The target was a bacterial four-helix bundle protein, possibly one domain of a longer chain. Its binding site was a mostly helical surface on which nonpolar side chains were bordered by charged ones.

Target sequence: MATFQRLEDIEVWQKARELTREVYTISGHGSFAKDFALRDQIRRASVSIMSNIAEGFERSGTAEFVQFLAVAKGSAGEVVSQIYVAGDQGYIDPDQRGQLLAMADEISRMIGGLMTYLRKSGIRGAKYKLTRNPKPETRNSQ

Starting minibinder, 64 residues: DDAEFLAEWLKQLSIFIKSGASDEDVEKFIDAFDKMFKENKKNGGKLTVEEFFKEFEKELKKLL

Predicted complex (target, then binder):
């Protein structure tokens, strides 16, 4: 029986989910929670990473997939910038900043790597299924 | 299937990056995977995901 793909099986999406959880935690307490502008921006950017990864995996064309991943990577860069702002304002300590930057860096590099791979294999852009389908009728390959 | 290979590839990429891989190392990772994946497909896709990534790890170590 072929293994079904689920959104939670996509490692880079899970990493983005983990970062998003941390963003909500740090921005929900103390002085950070009272900086509505930065809090709203970083939360939106972190969720955008997850949303665009998920959207890209739902696309059948490689070009569209890469395009959504590029948006997700841009959002990861947004989060990096906003983490620096949070650190400069003293909302997070240097250890927290370092940890969050490492998480964002891993995500960005994974997205970039996936984009590079997809460009190399672009002639097969409709090969991925992400929706849970109890019995996907795969085209027989024989 | 291809989706199963991609899912595992992303897990391996995460592990590789967290181990301290440089951007150059990541490029080698991608190139090694692409080469092996195409060769496996050309040979009829005989390797399972587990077998493929066991061999991929060996090939990747040669590049480091």
């Amino acid at each position: 029986m072929a293994t079904f793909q689920r959104l939670e099986d996509i490692e880079v999406w899970q990493k983005a989910r983990e970062l998003t959880r941390e963003v909500y935690t740090i921005s929900g307490h103390g002085s950070f929670a009272k900086d509505f502008a930065l809090r709203d921006q970083i939360r939106r950017a972190s969720v955008s990473i997850m949303s665009n990864i998920a959207e890209g995996f739902e696309r059948s064309g490689t070009a569209e997939f890469v395009q959504f991943l590029a948006v997700a990577k841009g959002s990861a860069g947004e989060v990096v910038s906003q983490i620096y702002v949070a650190g400069d304002q003293g909302y997070i300590d240097p250890d927290q900043r370092g940890q969050l930057l490492a998480m964002a860096d891993e995500i960005s590099r994974m997205i970039g790597g996936l984009m590079t791979y997809l460009r190399k294999s672009g002639i097969r852009g409709a090969k991925y299924k992400l929706t849970r389908n109890p019995k996907p009728e795969t085209r027989n390959s024989q | 299937d291809d989706a199963e290979f991609l899912a595992e590839w992303l897990k391996q990429l995460s592990i590789f990056i967290k181990s301290g891989a440089s951007d150059e190392d990541v490029e080698k990772f991608i190139d090694a995977f692409d080469k092996m994946f195409k060769e496996n497909k050309k040979n009829g896709g005989k390797l399972t995901v587990e077998e493929f990534f066991k061999e991929f790890e060996k090939e990747l170590k040669k590049l480091l």

The binder's first helix lay across target Phe57, Met110 and Leu114, while its second met target Arg109, Tyr117 and Lys120. Nothing was measured in a laboratory: all structures were predicted, and each effect was judged by how the model scored the interface. Every round applied binder substitutions to the best design so far.

## Round 1

Lys11Arg/Ser14Trp/Ile17Asp altered the first helix. Lys11 had touched target Glu11, Ser14 had hydrogen-bonded to target Glu106 and touched Met110, and Ile17 had rested against target Glu106, Arg109 and Met110. The variant ranked far worse than the start and could not be placed reliably. A charge or a bulky ring beside target Met110 may have disrupted packing.

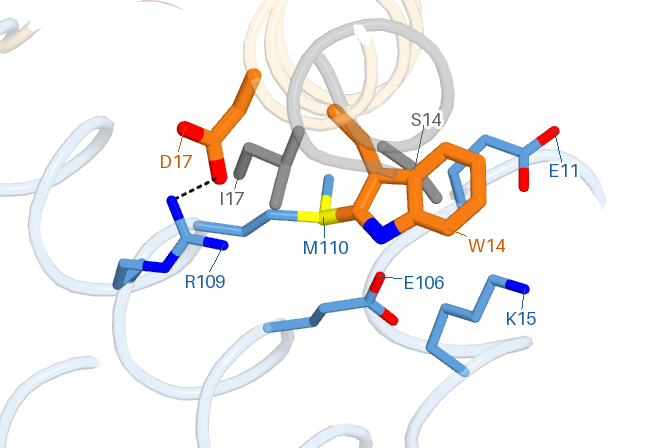
Ser14Trp/Ile17Asp is shown near target Glu106, Arg109 and Met110, with old side chains gray, new ones orange and target residues blue. Only one of the repeated predictions is pictured each time, with dashes for its possible hydrogen bonds; some don't hold up in repeat predictions, and the text doesn't count them.

## Round 2

In Glu4Thr/Phe37Leu, first-helix Glu4 had lacked a steady partner, and second-helix Phe37 had only grazed target Tyr117. Binding was predicted to be worse. The replacements made similarly little contact, but binder Ile17 lost target Glu106 and binder Asp34 lost target Tyr117. The phenylalanine may have helped position the binder's helices.

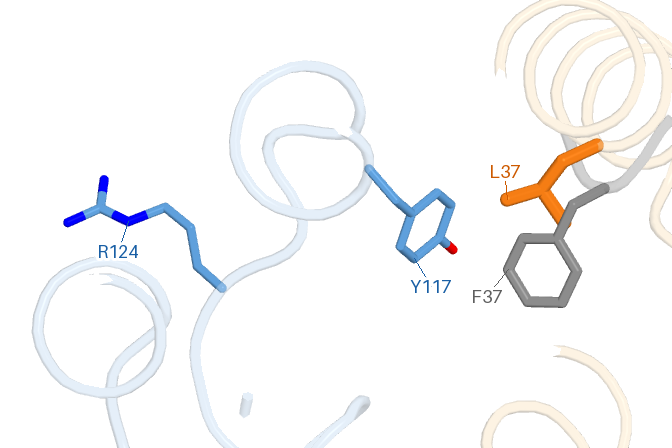
Phe37Leu is shown with target Tyr117 and Arg124.

## Round 3

Ala3Leu/Ala7Ile/Ser14Thr enlarged two first-helix alanines, which had brushed target Tyr128 and Asp9 respectively, and replaced the serine bonded to target Glu106. The result was inferior by the score. Leu3 reached target Phe57 and Leu130, Ile7 met target Asp9, and Thr14 touched target Glu11 and Met110. However, the hydrogen bond disappeared and binder Leu13 left target Met110, losses that perhaps outweighed the added packing.

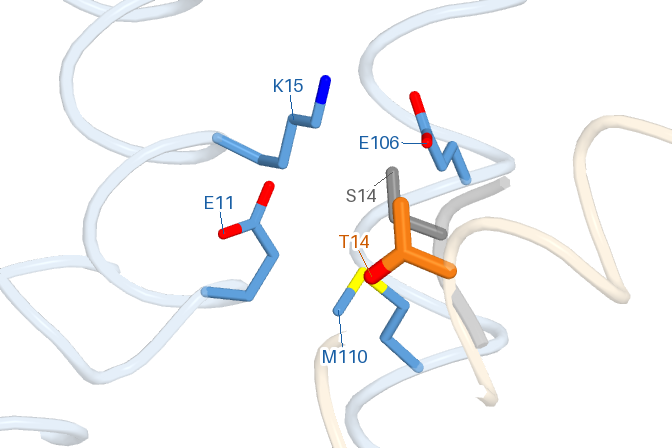
Ser14Thr is shown with target Glu11, Glu106 and Met110.

## Round 4

Asp2Met/Leu6Glu/Leu10His replaced an aspartate without steady contacts and two first-helix leucines, Leu6 against target Phe57 and Leu10 against target Met110 and Leu114. This design was predicted to bind far worse. No dependable pose emerged, plausibly because polar groups are costly to bury against a nonpolar surface.

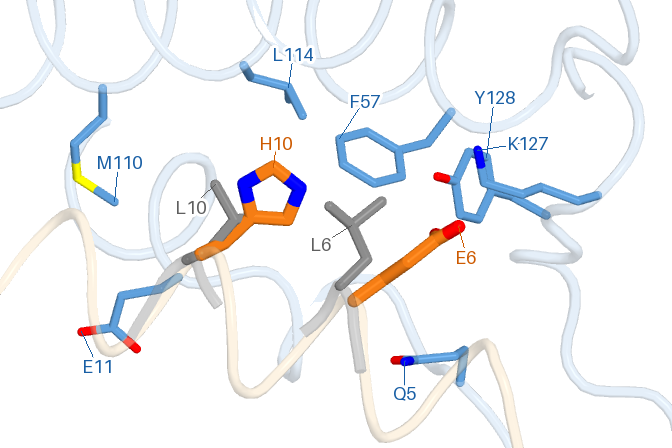
Leu6Glu/Leu10His is overlaid on the earlier pose, with target Phe57, Met110 and Leu114.

## Round 5

Asp2Trp/Ser14Trp put tryptophans at the unengaged Asp2 and at Ser14, the partner of target Glu106 and Met110. It ranked worse. In a shifted pose, Trp2 lay against target Phe57, Phe65 and Arg124, and Trp14 against target Glu11, Lys15 and Met110. The extra aromatic contact apparently did not compensate for the displacement or the missing hydrogen bond to target Glu106.

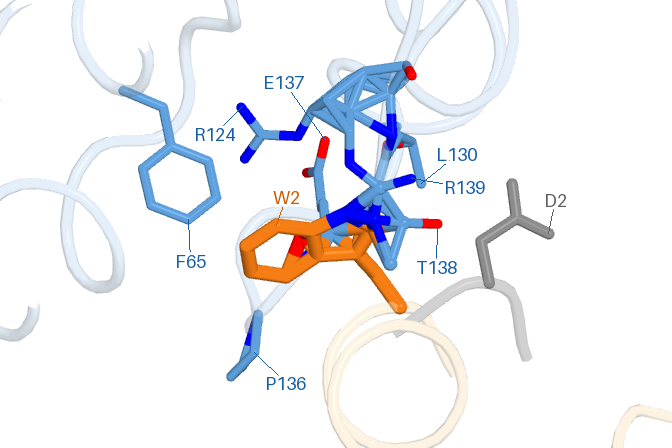
Asp2Trp is shown with target Phe65, Arg124 and Leu130.

## Round 6

Before Glu4Gly/Lys18Leu/Asp23Asn, Glu4 had made no lasting contact, Lys18 had touched target Glu106 near the like-charged target Lys15, and second-helix Asp23 had formed a salt bridge with target Arg109. The combination was predicted to be damaging. Gly4 skimmed target Thr3, Leu18 still met target Glu106, and Asn23 kept only a hydrogen bond to target Arg109. The lost charge pair or glycine's poor helix propensity could have been responsible.

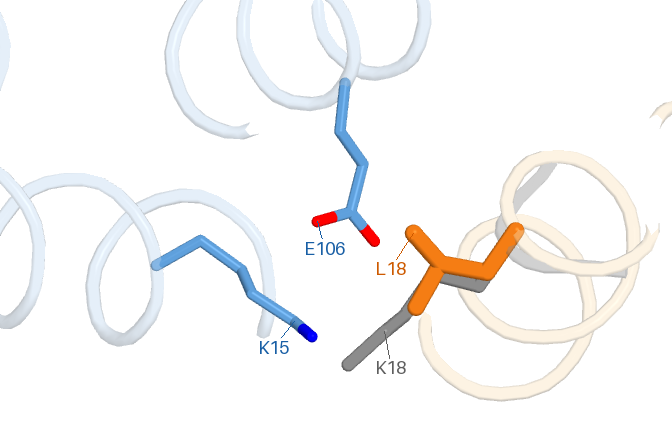
Lys18Leu is shown with target Lys15 and Glu106.

## Round 7

Asp2Asn/Leu6Lys changed the unengaged Asp2 and the leucine resting on target Phe57. By the score, it was far inferior to the start. Asn2 found no partner, Lys6 only brushed target Ile123, Arg124, Gly125 and Tyr128, and binder Asp34 lost target Tyr117. Lysine's charge probably suited the aromatic surface poorly.

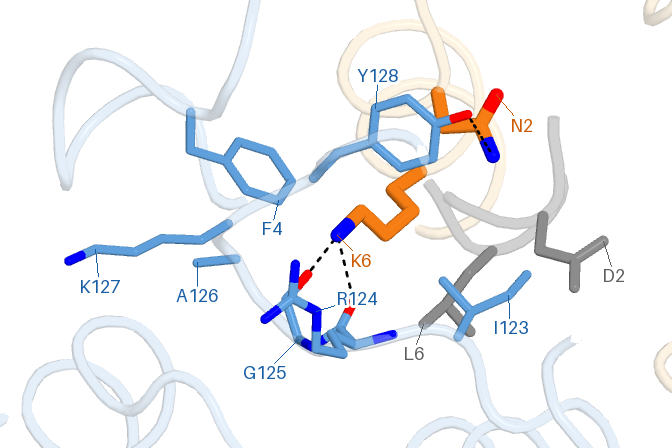
Asp2Asn/Leu6Lys is shown with target Ile123, Arg124, Gly125 and Tyr128.

## Round 8

Ala3Met/Lys18Gln modified both ends of the first helix, where Ala3 had grazed target Tyr128 and Lys18 had touched target Glu106 near Lys15. The variant was predicted to bind better and became the best design so far. Met3 reached target Gln5, Ile10, Phe57 and Tyr128, Gln18 hydrogen-bonded to target Glu106, and binder Leu6 gained target Leu114 and Tyr117. Fuller packing, the new bond and relief of charge repulsion may all have contributed.

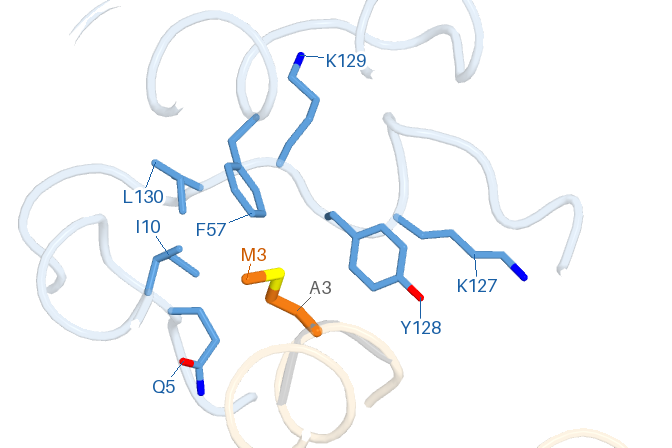
Ala3Met is shown with target Gln5, Ile10, Phe57 and Tyr128.

## Round 9

Ala7Leu/Trp9Phe/Ile30Val involved both interface helices. Ala7 had lightly touched target Gln5 and Asp9, Trp9 had covered target Leu114 and Tyr117, and Ile30 had met target Gly113, Thr116 and Tyr117. The design was superior by the score, and all three substitutions were carried forward. Leu7 settled against target Asp9 and Ile10, the latter no longer touched by binder Met3. Phe9 retained target Leu114, and Val30 kept the isoleucine's partners. Leucine's reach or a closer fit of the smaller side chains might explain the gain.

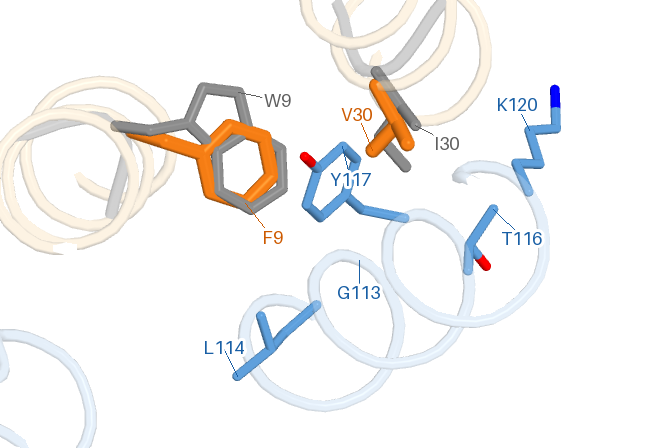
Trp9Phe/Ile30Val is shown with target Gly113, Leu114, Thr116 and Tyr117.

## Round 10

Met3Asp/Leu6Lys introduced charges where Met3 had contacted target Gln5 and Phe57, and Leu6 target Phe57, Leu114 and Tyr117. It ranked far worse than the best design so far. Asp3 had no stable partner, Lys6 moved to target Phe65, and binder Asp34 lost target Tyr117. As in round 7, the likely cost was the loss of nonpolar cover over target Phe57.

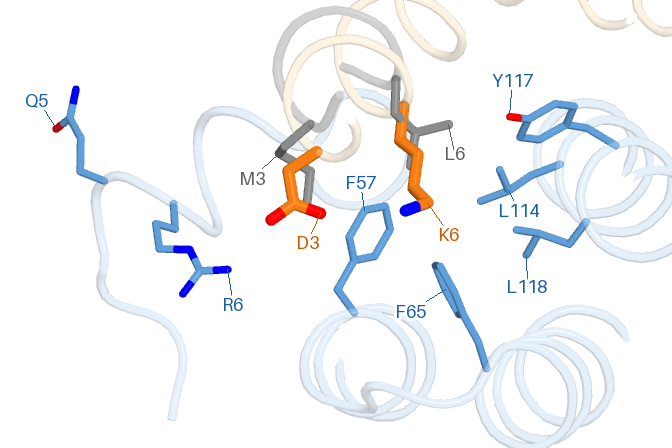
Met3Asp/Leu6Lys is shown with target Gln5, Phe57, Phe65 and Tyr117.

## Round 11

Leu13Phe/Gln18Lys enlarged the first-helix leucine on target Met110 and reverted the glutamine bonded to target Glu106. The pair was predicted to be severely damaging. Phe13 added target Gly113, but binder Phe9 lost target Leu114. Lys18 gave up the hydrogen bond and again lay near target Lys15, suggesting that repulsion compounded disturbed packing.

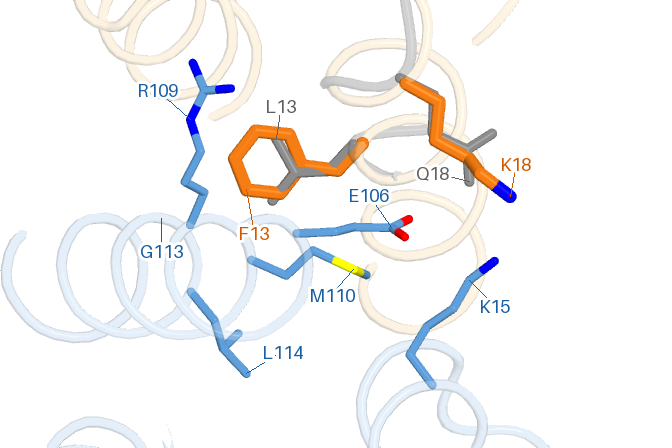
Leu13Phe/Gln18Lys is shown with target Lys15, Glu106, Met110 and Gly113.

## Round 12

Lys11Pro/Lys41Arg replaced a first-helix lysine touching target Glu11 and a second-helix lysine with no regular partner. Predicted binding was worse. Pro11 still met target Glu11, Arg41 stayed unengaged, and binder Phe9 gained target Gly113. These contacts did not explain the decline, although proline, which lacks a backbone amide hydrogen, may have strained the helix.

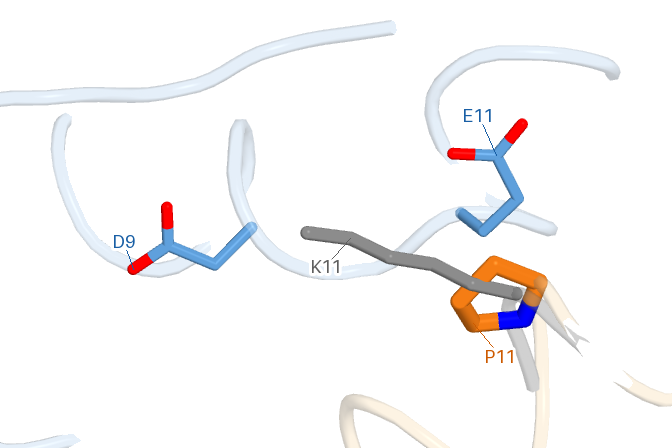
Lys11Pro is shown with target Asp9 and Glu11.

## Round 13

Leu6Trp/Gln18Asn/Val30His changed the leucine against target Phe57, Leu114 and Tyr117, the glutamine bonded to target Glu106, and the valine over target Gly113, Thr116 and Tyr117. The variant ranked far worse, and its placement was uncertain. Tryptophan may have been too large, asparagine too short, or histidine too polar.

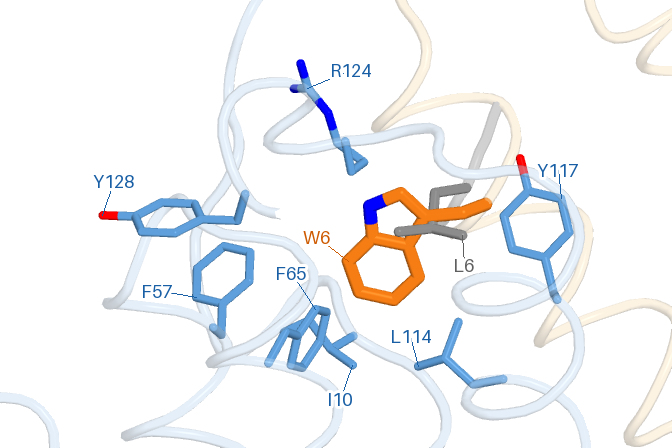
Leu6Trp is shown with target Phe57, Leu114 and Tyr117.

## Round 14

Glu27His/Val30Leu lay in the second helix, where Glu27 had skimmed target Thr116 and Lys120, and Val30 had covered target Gly113, Thr116 and Tyr117. It proved inferior by the score. His27 made no steady contact, Leu30 and binder Asp34 both lacked contact with target Tyr117, and binder Phe9 traded target Leu114 for Gly113 and Tyr117. Position 30 may have fitted β-branched valine or isoleucine better than leucine.

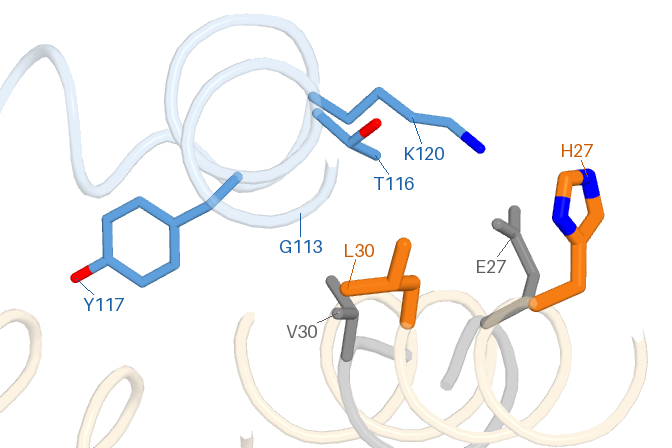
Glu27His/Val30Leu is shown with target Gly113, Thr116, Tyr117 and Lys120.

## Round 15

Leu6Arg/Leu13Ile/Glu27Arg replaced Leu6 on target Phe57, Leu114 and Tyr117, Leu13 on target Met110, and Glu27 at the edge of target Thr116 and Lys120. Far worse binding was predicted, with no trustworthy pose. The result was consistent with position 6 disfavoring charge, although the other substitutions could have contributed.

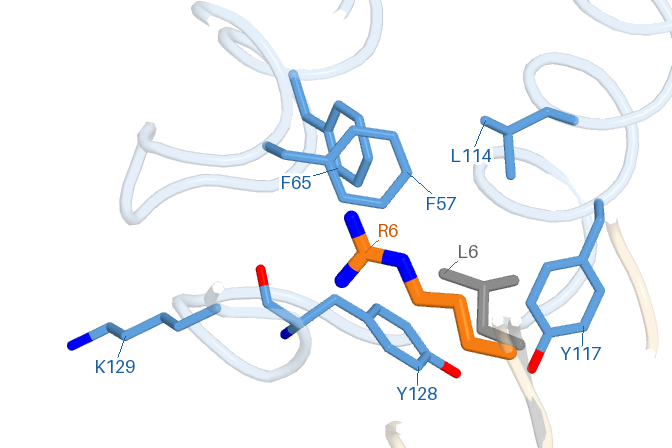
Leu6Arg is overlaid on the earlier pose, with target Phe57, Leu114 and Tyr117.

## Round 16

In Glu4Met/Leu6Ile/Ala21Asn, Glu4 had grazed target Thr3 and Gln5, Leu6 had contacted target Phe57, Leu114 and Tyr117, and loop residue Ala21 had made a backbone hydrogen bond to target Arg109. The set was predicted to be tolerated, ranking about the same, and was not kept. Met4 packed against target Thr3 and Gln5, Ile6 met target Tyr117 and Tyr128, and Asn21 preserved the backbone bond. Isoleucine presumably sufficed because it resembles leucine in size and hydrophobicity.

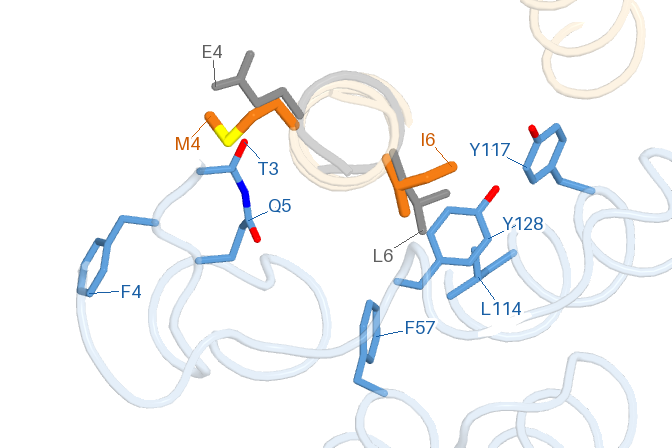
Glu4Met/Leu6Ile is shown with target Thr3, Gln5, Tyr117 and Tyr128.

## Round 17

Asp1Glu/Leu13Phe changed the N-terminal residue, which had brushed target Thr3 and Gln5, and the leucine on target Met110. The design ranked worse. Glu1 had no steady partner, while Phe13 touched target Met110 and Gly113. Binder Phe9 lost target Leu114 as in round 11, suggesting that the added ring displaced its neighbor one helical turn away.

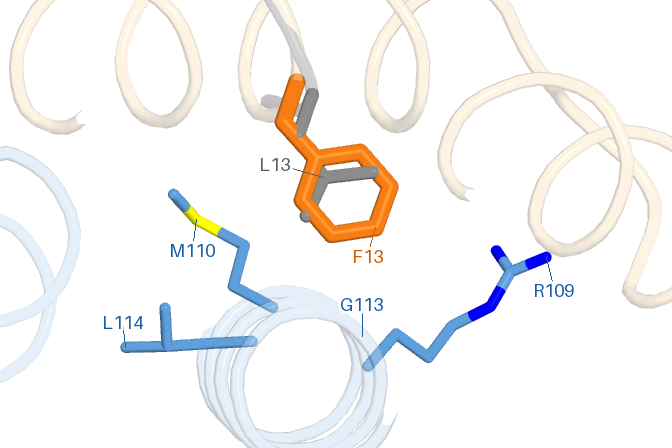
Leu13Phe is shown with target Met110, Gly113 and Leu114.

## Round 18

Leu6Phe/Leu13Asp/Ile17Leu ran along the first helix's nonpolar face. Leu6 had met target Phe57, Leu114 and Tyr117, Leu13 target Met110, and Ile17 target Glu106, Arg109 and Met110. The substitutions were predicted to be highly damaging and yielded no reliable pose. A carboxylate against target Met110 was a plausible cause, as was crowding at position 6.

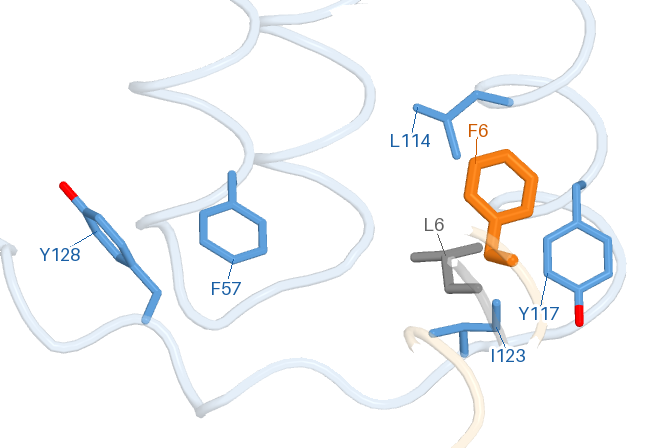
Leu6Phe is shown with target Phe57, Leu114 and Tyr117.

## Final design and interface preferences

The overall best design came from round 9. It carried Ala3Met/Ala7Leu/Trp9Phe/Lys18Gln/Ile30Val, ranked better than the start and had a confidently predicted interface.

Final sequence: DDMEFLLEFLKQLSIFIQSGASDEDVEKFVDAFDKMFKENKKNGGKLTVEEFFKEFEKELKKLL

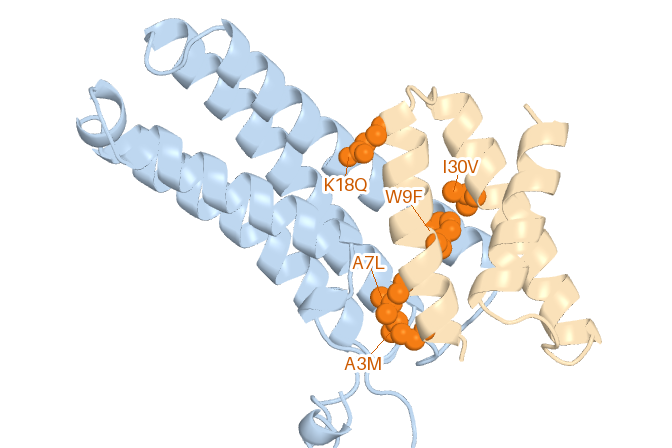
The final complex is shown with the target pale blue, the binder pale orange and side chains differing from the start as orange spheres.

Because substitutions always came in groups, preferences at single positions remained inferences. The predictions favored a nonpolar first-helix face, with binder Met3 and Leu6 on target Phe57, binder Leu7 on target Asp9 and Ile10, and binder Phe9, Leu10, Leu13 and Ile17 along target Leu114 and Met110. On the second helix, β-branched Val30, aromatic Phe33 and Asp34 met target Tyr117.

Around this core, the predictions favored complementary polar groups: neutral binder Ser14 and Gln18 hydrogen-bonding to target Glu106, acidic binder Asp23 and Asp31 pairing with target Arg109 and Lys120, and the backbone of binder Ala21 and Ser22 also holding target Arg109. They disfavored designs with a charged or aromatic residue at binder position 6, polar residues in the nonpolar face, phenylalanine at 13, larger residues at 14, proline within the first helix, or a positive charge at 18 beside target Lys15.